Antibody Fv designs against a Geomonas YheU family protein

Target, a YheU family protein from Geomonas (possibly one domain of it): MIRQLDETDDLEMVDVPYDRLNTETLRSVISEFVTRDWDEMGFYHYTLDEKTDQVMAQLKSGKAKLVFDPLTNSCNIIPVT

Starting Fv, with heavy chain (HC) and light chain (LC) each numbered sequentially: VH: QVQLVESGPGLVQPSQSLSITCTVSGFSLTSNSVHWVRQSPGKGLEWLGVINELGIPDYNAAFISRLSITKDNSKSQVFFKMNSLQPNDTAVYYCDRSSPGIPAMDYWGQGTLVTVSA VL: DVLMTQSPLSLPVSLGDQASISCRSSQTILSSSGNIYLEWYLQKPGQSPKLLIYKVSNRFYGVPDRFSGSGSGTDFTLKISRVEAEDLGVYYCFQRNDLSSTFGGGTKLEIK

Predicted starting complex, target first:
């Protein structure tokens, strides 16, 4: 008997409202994201704090959103179209 | 088919600003970055800057005071603006793509020649 | 600022020859990620540059295996095991690190 195994492990990105996190936690999440993608995001002239501030501004303006990726068990920051 | 097409003014007077639009197709600006490179007989190839997936730019230090890169994701367009042009800014200007999977300039536009009058 | 010096400036060959192109940096190339972002591009007459090699030795899609990249520190090499007519043009190396992104001056591969 072919049983289709439980497909509830389909792991979609989960929106995380950035303003539900306290400031310290939010900055930590952003800093981890920035560190992970340092070279590939082209952040040549900025300190970690400056890069973190830039991403924070994108979240506050609604140009980016915070998501949780269950496949990698990490938070990502992706653009809003 | 991944494609990038630069559209610029061709001729610019000294001290004026240069604006070039890069129109992309076959990929999304929300998952790819776009770089700018120019090529001139006197200086060869020069990397000018990049705008990433989040809309955050970074610039070559030699150009940072006069260069601005922005984009409109919904129009699939990247905008290059450089102020205070001089004759030695005469070059072919390229936009090109990079992605996290292959972090290199893998697809280039055909380039647009910009001539700054002597 | 990292200076990239290519040699030779011009490399005349016969078809079927092996070719070797050198790219040297003024300082060790290493990013904060631990990667070496050293790339090779080919520009044929009247065309835009095309990516051949990224991260020192990885061939881009569609690039024949007669192309190979190698090197570390400050010395990098592109080799073409058997030159074909479609390989003629100008080869550029390119580096990027945390502070700068720099092209070499180019090497013209041409028929003797």
């Amino acid at each position: 008997m072919i049983r289709q195994l439980d497909e509830t492990d389909d792991l979609e990105m989960v929106d995380v409202p950035y303003d539900r996190l306290n400031t310290e936690t939010l900055r930590s999440v952003i800093s981890e994201f920035v560190t992970r993608d340092w070279d590939e995001m082209g952040f040549y002239h900025y300190t970690l704090d400056e890069k973190t501030d830039q991403v924070m501004a994108q979240l506050k303006s609604g140009k980016a959103k915070l998501v949780f990726d269950p496949l990698t068990n990490s938070c990502n920051i992706i653009p809003v179209t | 088919q991944v494609q990038l097409v630069e559209s610029g003014p061709g001729l610019v007077q000294p001290s004026q600003s240069l604006s070039i639009t890069c129109t992309v197709s076959g990929f999304s600006l929300t998952s790819n970055s776009v770089h700018w490179v120019r090529q001139s007989p006197g200086k060869g190839l020069e990397w000018l800057g990049v705008i990433n997936e989040l809309g955050i730019p970074d610039y070559n230090a030699a150009f940072i005071s006069r260069l601005s890169i922005t984009k409109d994701n919904s129009k699939s367009q990247v905008f290059f603006k450089m102020n205070s042009l001089q004759p030695n800014d005469t070059a072919v200007y390229y936009c090109d793509r990079s992605s996290p999977g292959i972090p290199a300039m893998d697809y280039w536009g055909q380039g647009t020649l910009v001539t700054v009058s002597a | 600022d990292v200076l990239m010096t290519q040699s030779p400036l011009s490399l005349p060959v016969s078809l079927g020859d092996q070719a070797s192109i050198s790219c040297r940096s003024s300082q060790t190339i290493l990013s904060s990620s631990g990667n070496i972002y050293l790339e090779w591009y080919l520009q044929k007459p009247g065309q835009s540059p095309k990516l051949l090699i990224y991260k020192v030795s990885n061939r881009f899609y569609g690039v024949p295996d007669r192309f190979s990249g190698s090197g570390s520190g400050t010395d990098f090499t592109l080799k073409i095991s058997r030159v074909e007519a479609e390989d003629l043009g100008v080869y550029y190396c390119f580096q990027r690190n945390d502070l700068s992104s720099t092209f070499g001056g180019g090497t013209k591969l041409e028929i003797k």

All structures and outcomes were computed rather than measured, with each effect reflecting how favorably a model judged the predicted interface.

1. Phenylalanine in place of HC Tyr59, in CDR-H2, ranked worse than the parent (the best design so far, here the starting Fv). Tyr59 had made a backbone hydrogen bond to target His45, and after the substitution the model could not place the binder with confidence. Phenylalanine has the same backbone and lacks only the hydroxyl, so that bond did not explain the result. Tyr59 was kept.

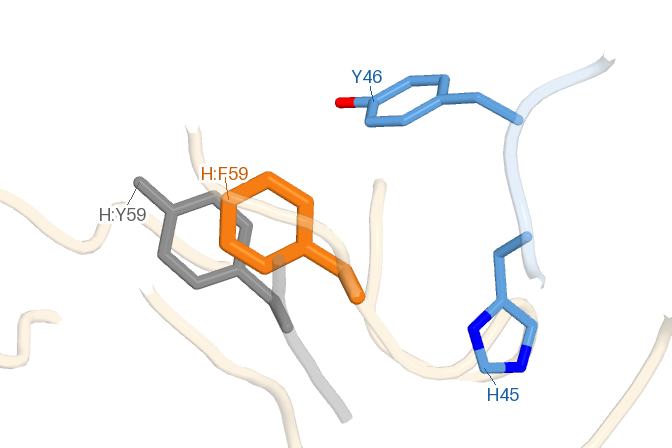
Phenylalanine in place of HC Tyr59 near target His45 and Tyr46, with the old side chain gray, the new one orange and target residues blue. In every panel, a dashed line is a polar contact in that particular model; the description keeps to bonds found in a majority of the models.

2. Arginine in place of HC Pro100, together with isoleucine in place of LC Ser32, ranked better. In CDR-H3, Pro100 had only grazed target Glu40, whereas arginine packed against it and formed a salt bridge with target Asp37. In CDR-L1, Ser32 had been at the margin of target Trp38 and Asp39, and isoleucine packed against Trp38. A positive charge plausibly suited this acidic helical stretch, as did a nonpolar group beside the indole, but this design could not divide the credit. It became the parent.

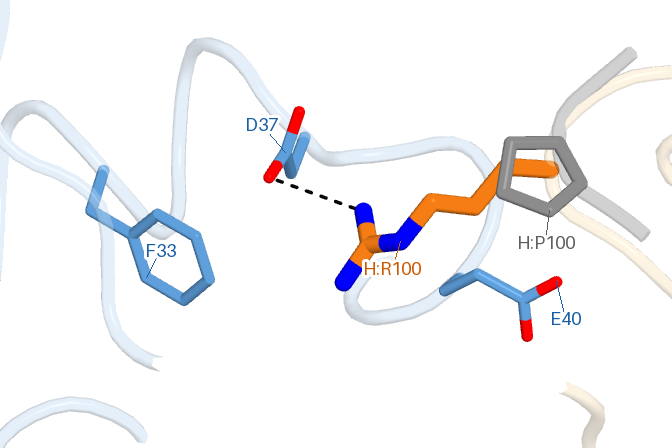
Arginine in place of HC Pro100, with target Phe33, Asp37 and Glu40.

3. With isoleucine in place of HC Pro57, the ranking was essentially unchanged. Proline had made little contact with target Tyr46, Lys51 and Gln54. Isoleucine, which unlike proline has a backbone NH, made a backbone hydrogen bond to Tyr46. HC Ile56 gained packing on target Tyr44, and LC Tyr37 gained contacts with target Trp38 and Asp39. However, HC Leu54 and Ile56 lost their contacts with target Gln58, and HC Asp58 lost its bond to the Tyr44 backbone. These shifts may have canceled out, and the parent stayed.

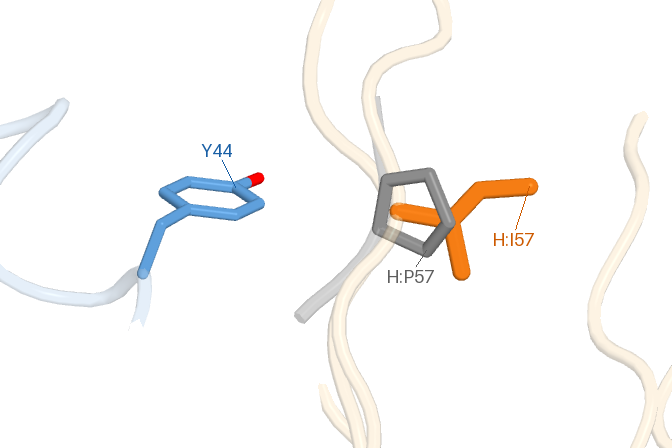
Isoleucine in place of HC Pro57, with target Tyr44.

4. Tyrosine in place of HC Glu53 made the design more likely to bind, by the model. This CDR-H2 glutamate had sat close to the like charge of target Glu40. Tyrosine hydrogen-bonded to target Asp37 and packed against Glu40, Met41 and Pro79, although HC Arg100 stopped packing on Glu40. The gain probably came from removing a repulsion and supplying a ring that suited a partly nonpolar site, with a hydroxyl for its acidic edge. This design became the parent.

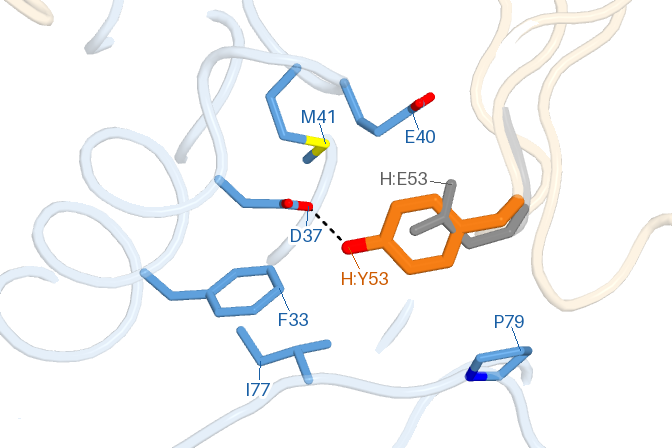
Tyrosine in place of HC Glu53, with target Phe33, Asp37, Glu40, Met41, Ile77 and Pro79.

5. Arginine in place of HC Tyr53 ranked worse. It formed salt bridges with target Asp37 and Glu40 and a backbone hydrogen bond to Glu40, but gave up the tyrosine's packing on Glu40, Met41 and Pro79. Tyrosine had now outranked both an acidic and a basic residue here, which suggested that covering the nonpolar surface mattered more than matching the nearby charges. Tyr53 stayed.

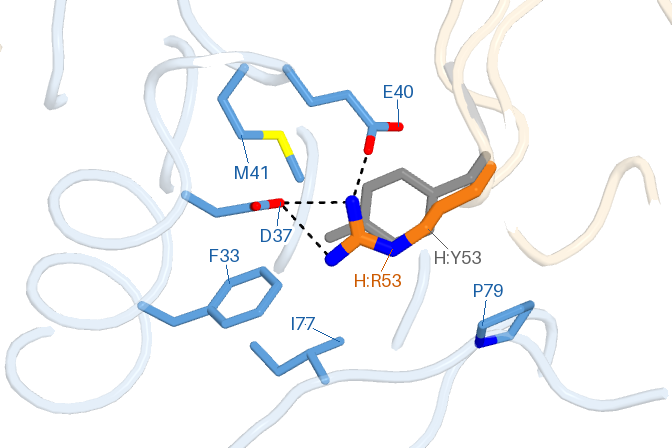
Arginine in place of HC Tyr53, with target Phe33, Asp37, Glu40, Met41, Ile77 and Pro79.

6. Phenylalanine in place of HC Asp58, with methionine in place of LC Leu99, was less likely to bind, by the model. In the parent, Asp58 of CDR-H2 had packed on target Phe43 and Tyr46 and formed a salt bridge with Lys51. Phenylalanine packed on target Met41, Tyr44, Tyr46 and Lys51 but could not pair with the charge. In CDR-L3, both leucine and methionine made a backbone hydrogen bond to target His45. LC Tyr37 gained packing on Phe43, while LC Arg96 lost its bond to the target Asp39 backbone. The lost polar contacts may have outweighed the new packing, though neither substitution was isolated. Both were dropped.

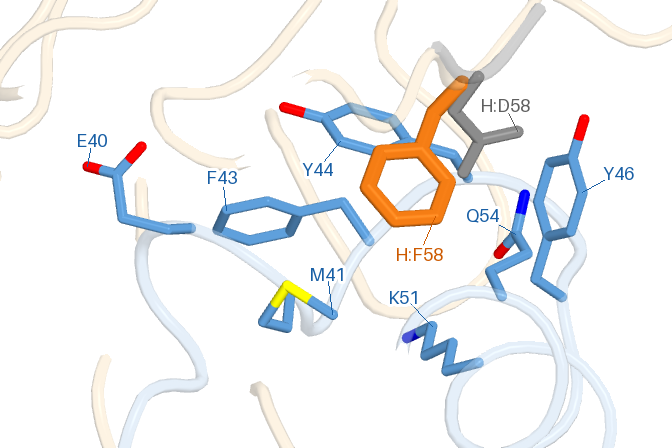
Phenylalanine in place of HC Asp58, with target Glu40, Met41, Phe43, Tyr44, Tyr46, Lys51 and Gln54.

7. Serine in place of LC Ile32, a return to the starting residue, ranked about level with the parent. Serine also packed against target Trp38, and new packing appeared between HC Trp47 and target His45, HC Val50 and target Tyr44, and LC Phe94 and target Phe43. Isoleucine thus seemed dispensable in this background, pointing to HC Arg100 as the likelier source of the gain in design 2. The parent kept Ile32.

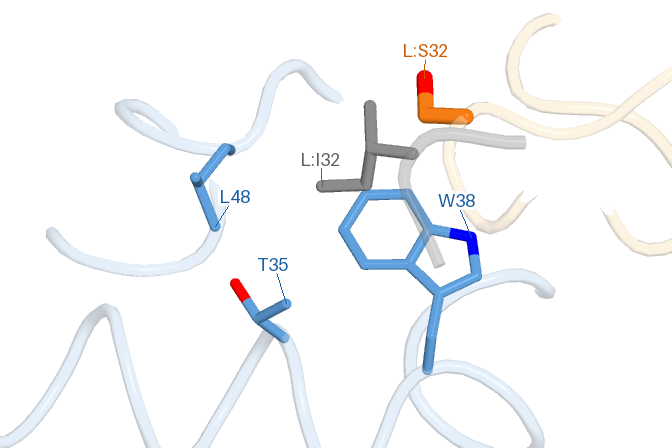
Serine in place of LC Ile32, with target Thr35, Trp38 and Leu48.

8. Asparagine in place of LC Lys55, combined with leucine in place of LC Asn97, ranked worse. Lys55, in CDR-L2, had formed a salt bridge with target Asp39, and asparagine made no consistent contact. Position 97, in CDR-L3, only brushed the target loop around Tyr44 with either residue. HC Arg100 and Gly101 gained contacts with target Glu40, and LC Asn35 bonded to Asp39, but HC Tyr53 left target Pro79 and LC Arg96 lost the Asp39 backbone. The missing salt bridge was a plausible cause, though it was not tested separately. Neither substitution was kept.

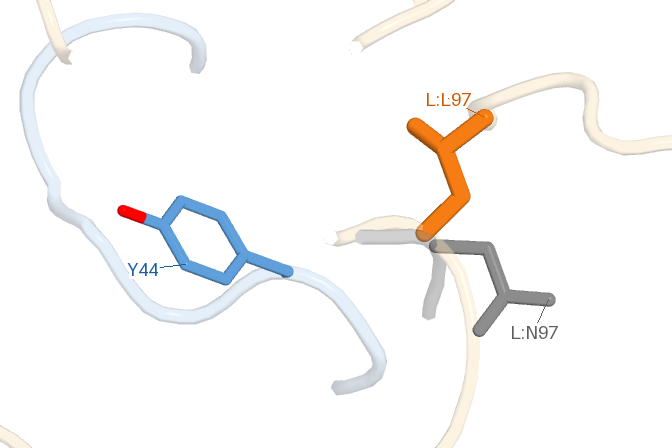
Leucine in place of LC Asn97 near target Tyr44, with the old binder laid onto the new pose.

9. Lysine in place of HC Ser98 made no appreciable difference to the ranking. This CDR-H3 serine had scarcely reached target Glu40. Lysine formed a salt bridge with it and a hydrogen bond to the target Asp39 backbone, and HC Arg100 regained packing on Glu40. The cost of desolvating and ordering a flexible, charged side chain may have offset these contacts. The parent was unchanged.

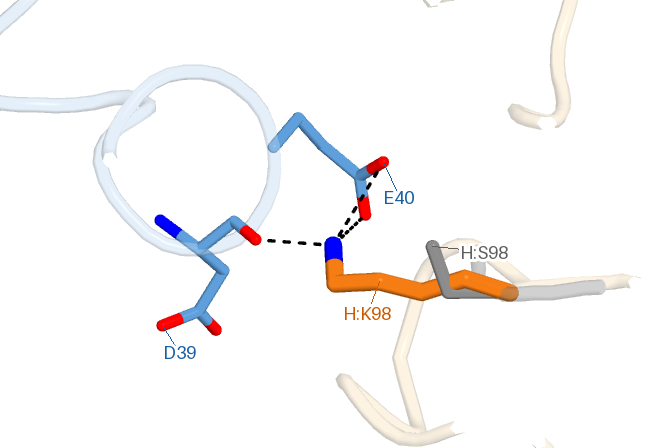
Lysine in place of HC Ser98, with target Asp39 and Glu40.

10. Asparagine in place of HC Ser99, with leucine in place of LC Arg96, was less likely to bind, by the model. Ser99, in CDR-H3, had made a backbone hydrogen bond to target Glu40, and asparagine held no stable contact. Arg96, in CDR-L3, had bonded to the target Asp39 backbone and packed on Phe43, whereas leucine only packed on Tyr44. HC Trp47 gained packing on target His45, and HC Arg100 gained packing and a salt bridge with Glu40. Each substitution removed a hydrogen bond, so either could have been responsible. Both were discarded.

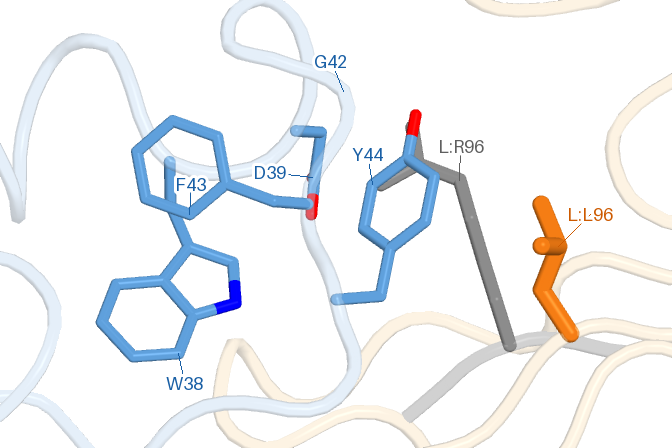
Leucine in place of LC Arg96, with target Trp38, Asp39, Gly42, Phe43 and Tyr44.

11. Lysine in place of HC Arg100, together with tryptophan in place of LC Ser101, ranked worse. Lysine preserved the salt bridge with target Asp37, but packed on Glu40 where arginine had made a backbone hydrogen bond. In CDR-L3, Ser101 had packed on target Tyr44, and tryptophan reached Gly42 as well. Lysine may have been a poorer polar partner, or the indole may have crowded the loop; the contacts did not settle which. The parent stayed.

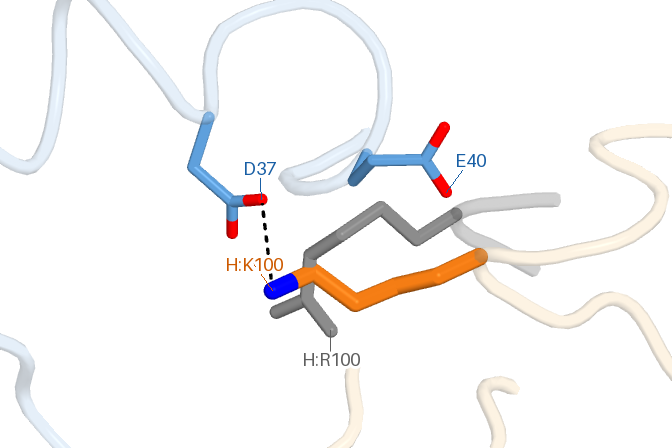
Lysine in place of HC Arg100, with target Asp37 and Glu40.

12. Aspartate in place of LC Asn97 ranked better. Asparagine had lightly touched target Gly42, Phe43 and Tyr44, and aspartate, similar in size but negatively charged, only skimmed Tyr44. The contacts did not explain the improvement. An indirect effect on the shape of CDR-L3, next to LC Arg96, was one possibility. This design became the parent.

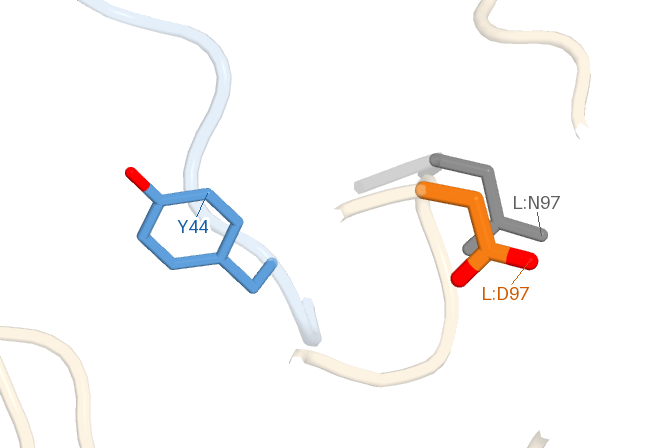
Aspartate in place of LC Asn97, with target Tyr44.

13. Tyrosine in place of LC Arg96 made the design far less likely to bind, by the model. Arginine had hydrogen-bonded to the backbone of target Asp39 and Gly42, while tyrosine made only marginal contact with Gly42 and Phe43. HC Asn52 gained a bond to the target Met41 backbone. A long side chain with several hydrogen-bond donors seemed well suited to the carbonyls where the target helix gave way to a loop, a role that neither tyrosine here nor leucine in design 10 filled. Arg96 was retained.

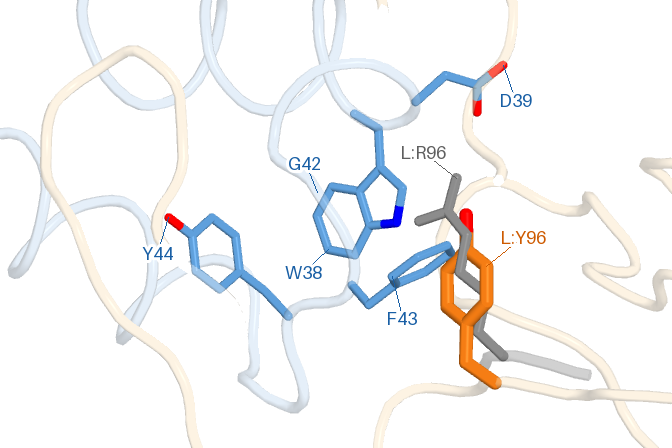
Tyrosine in place of LC Arg96, with target Trp38, Asp39, Gly42, Phe43 and Tyr44.

14. Aspartate in place of LC Ser31 ranked worse. In the parent, this CDR-L1 serine had only fleeting contact with target Trp38, and aspartate packed against the ring. Placing a carboxylate against a largely nonpolar side chain, between the target's Asp37 and Asp39 in sequence, was probably unfavorable. Ser31 stayed.

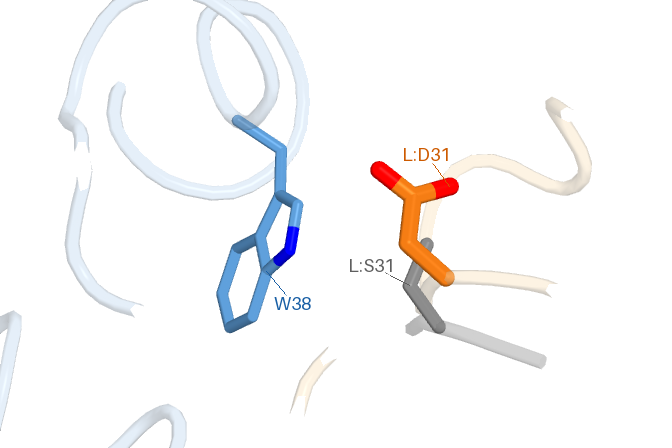
Aspartate in place of LC Ser31, with target Trp38.

15. Aspartate in place of HC Asn52 left the design about as likely to bind, by the model. This CDR-H2 asparagine had hardly touched target Glu40 and Met41, and aspartate formed a salt bridge with target Lys51. HC Leu54 also gained packing on target Val55, and LC Ser101 gained hydrogen bonds to target His45. The added contacts brought no clear benefit, perhaps because the new charge also lay near Glu40. The substitution was not carried forward.

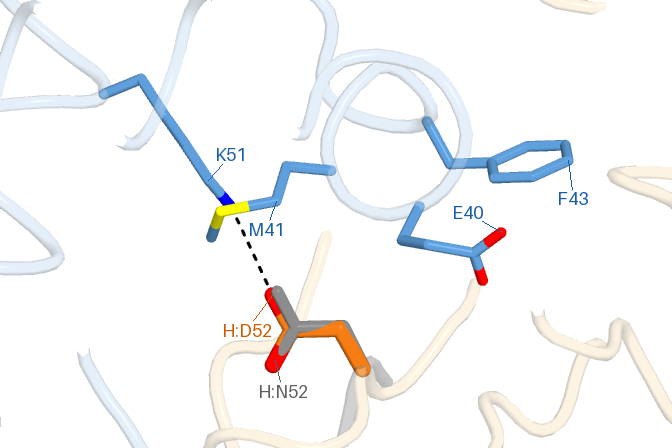
Aspartate in place of HC Asn52, with target Glu40, Met41, Phe43 and Lys51.

16. Aspartate in place of LC Ser31, now with asparagine in place of LC Ser33, ranked worse. Aspartate again packed on target Trp38, while position 33 traded its packing on Trp38 for a hydrogen bond to the target Thr35 backbone. LC Ile32 gained packing on Thr35 and HC Asn52 gained contacts with target Tyr44, but HC Tyr53 lost target Pro79. Since Asp31 alone had already ranked worse, the effect of Asn33 remained unclear, beyond its failure to rescue the design. Both serines were kept.

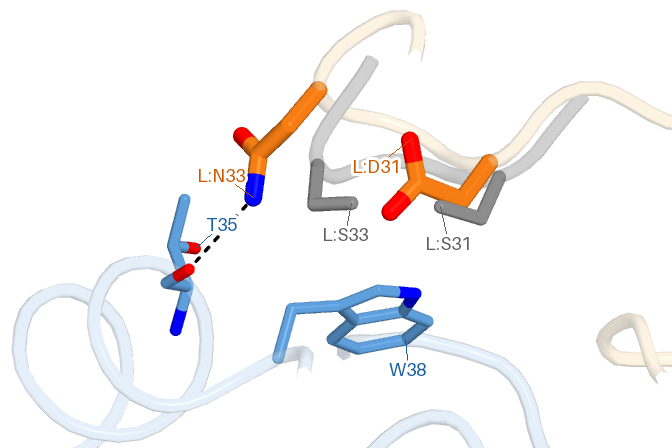
Asparagine in place of LC Ser33 and aspartate in place of LC Ser31, with target Thr35 and Trp38.

17. Tyrosine in place of HC Val50 ranked far worse. Valine, at the base of CDR-H2, had packed against target Tyr44, and tyrosine packed against both Phe43 and Tyr44. The contacts alone did not account for so large a drop, but the bigger ring may have crowded the space that received this target loop. Val50 was retained.

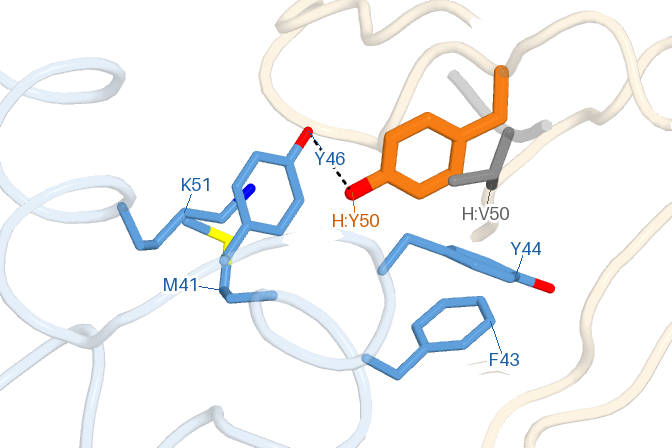
Tyrosine in place of HC Val50, with target Met41, Phe43, Tyr44, Tyr46 and Lys51.

Design 12 was the best overall. It carried HC Tyr53, HC Arg100, LC Ile32 and LC Asp97 and ranked far better than the starting Fv, with a moderately confident predicted interface.

Final sequence: VH: QVQLVESGPGLVQPSQSLSITCTVSGFSLTSNSVHWVRQSPGKGLEWLGVINYLGIPDYNAAFISRLSITKDNSKSQVFFKMNSLQPNDTAVYYCDRSSRGIPAMDYWGQGTLVTVSA VL: DVLMTQSPLSLPVSLGDQASISCRSSQTILSISGNIYLEWYLQKPGQSPKLLIYKVSNRFYGVPDRFSGSGSGTDFTLKISRVEAEDLGVYYCFQRDDLSSTFGGGTKLEIK

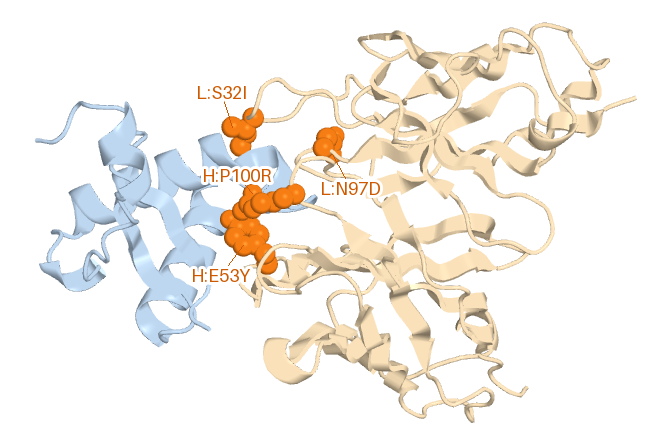
The whole final complex, with the target pale blue, the binder pale orange and the side chains that differ from the start as orange spheres.

The predictions favored positive charges and hydrogen-bond donors at particular points along the target's acidic stretch: HC Arg100 at Asp37, LC Lys55, Asn35 and Tyr37 at Asp39, and LC Arg96 at the backbone of Asp39 and Gly42. Of these, Arg96 had the most direct support. A further lysine at HC 98 added no clear benefit.

On the target's more nonpolar surface, they favored an aromatic ring with a hydroxyl at HC 53, spanning Asp37, Glu40, Met41 and Pro79. Aliphatic side chains completed this patch, with HC Leu54 on target Met41 and Ile77 to Pro79, and HC Ile56 on target Gln54, Val55 and Gln58. The target's Tyr44 and His45 loop was best met by a compact HC Val50, alongside HC Asp58 and Tyr59. LC Ile32 and Ser33 covered target Trp38, where serine served about as well at position 32, and LC Asp97 was preferred for reasons the contacts did not reveal.

The predictions argued against either charge at HC 53, aspartate at LC 31, a bulky ring at HC 50, loss of the HC Tyr59 hydroxyl and replacement of LC Arg96. New salt bridges or extra packing did not by themselves ensure a better ranking.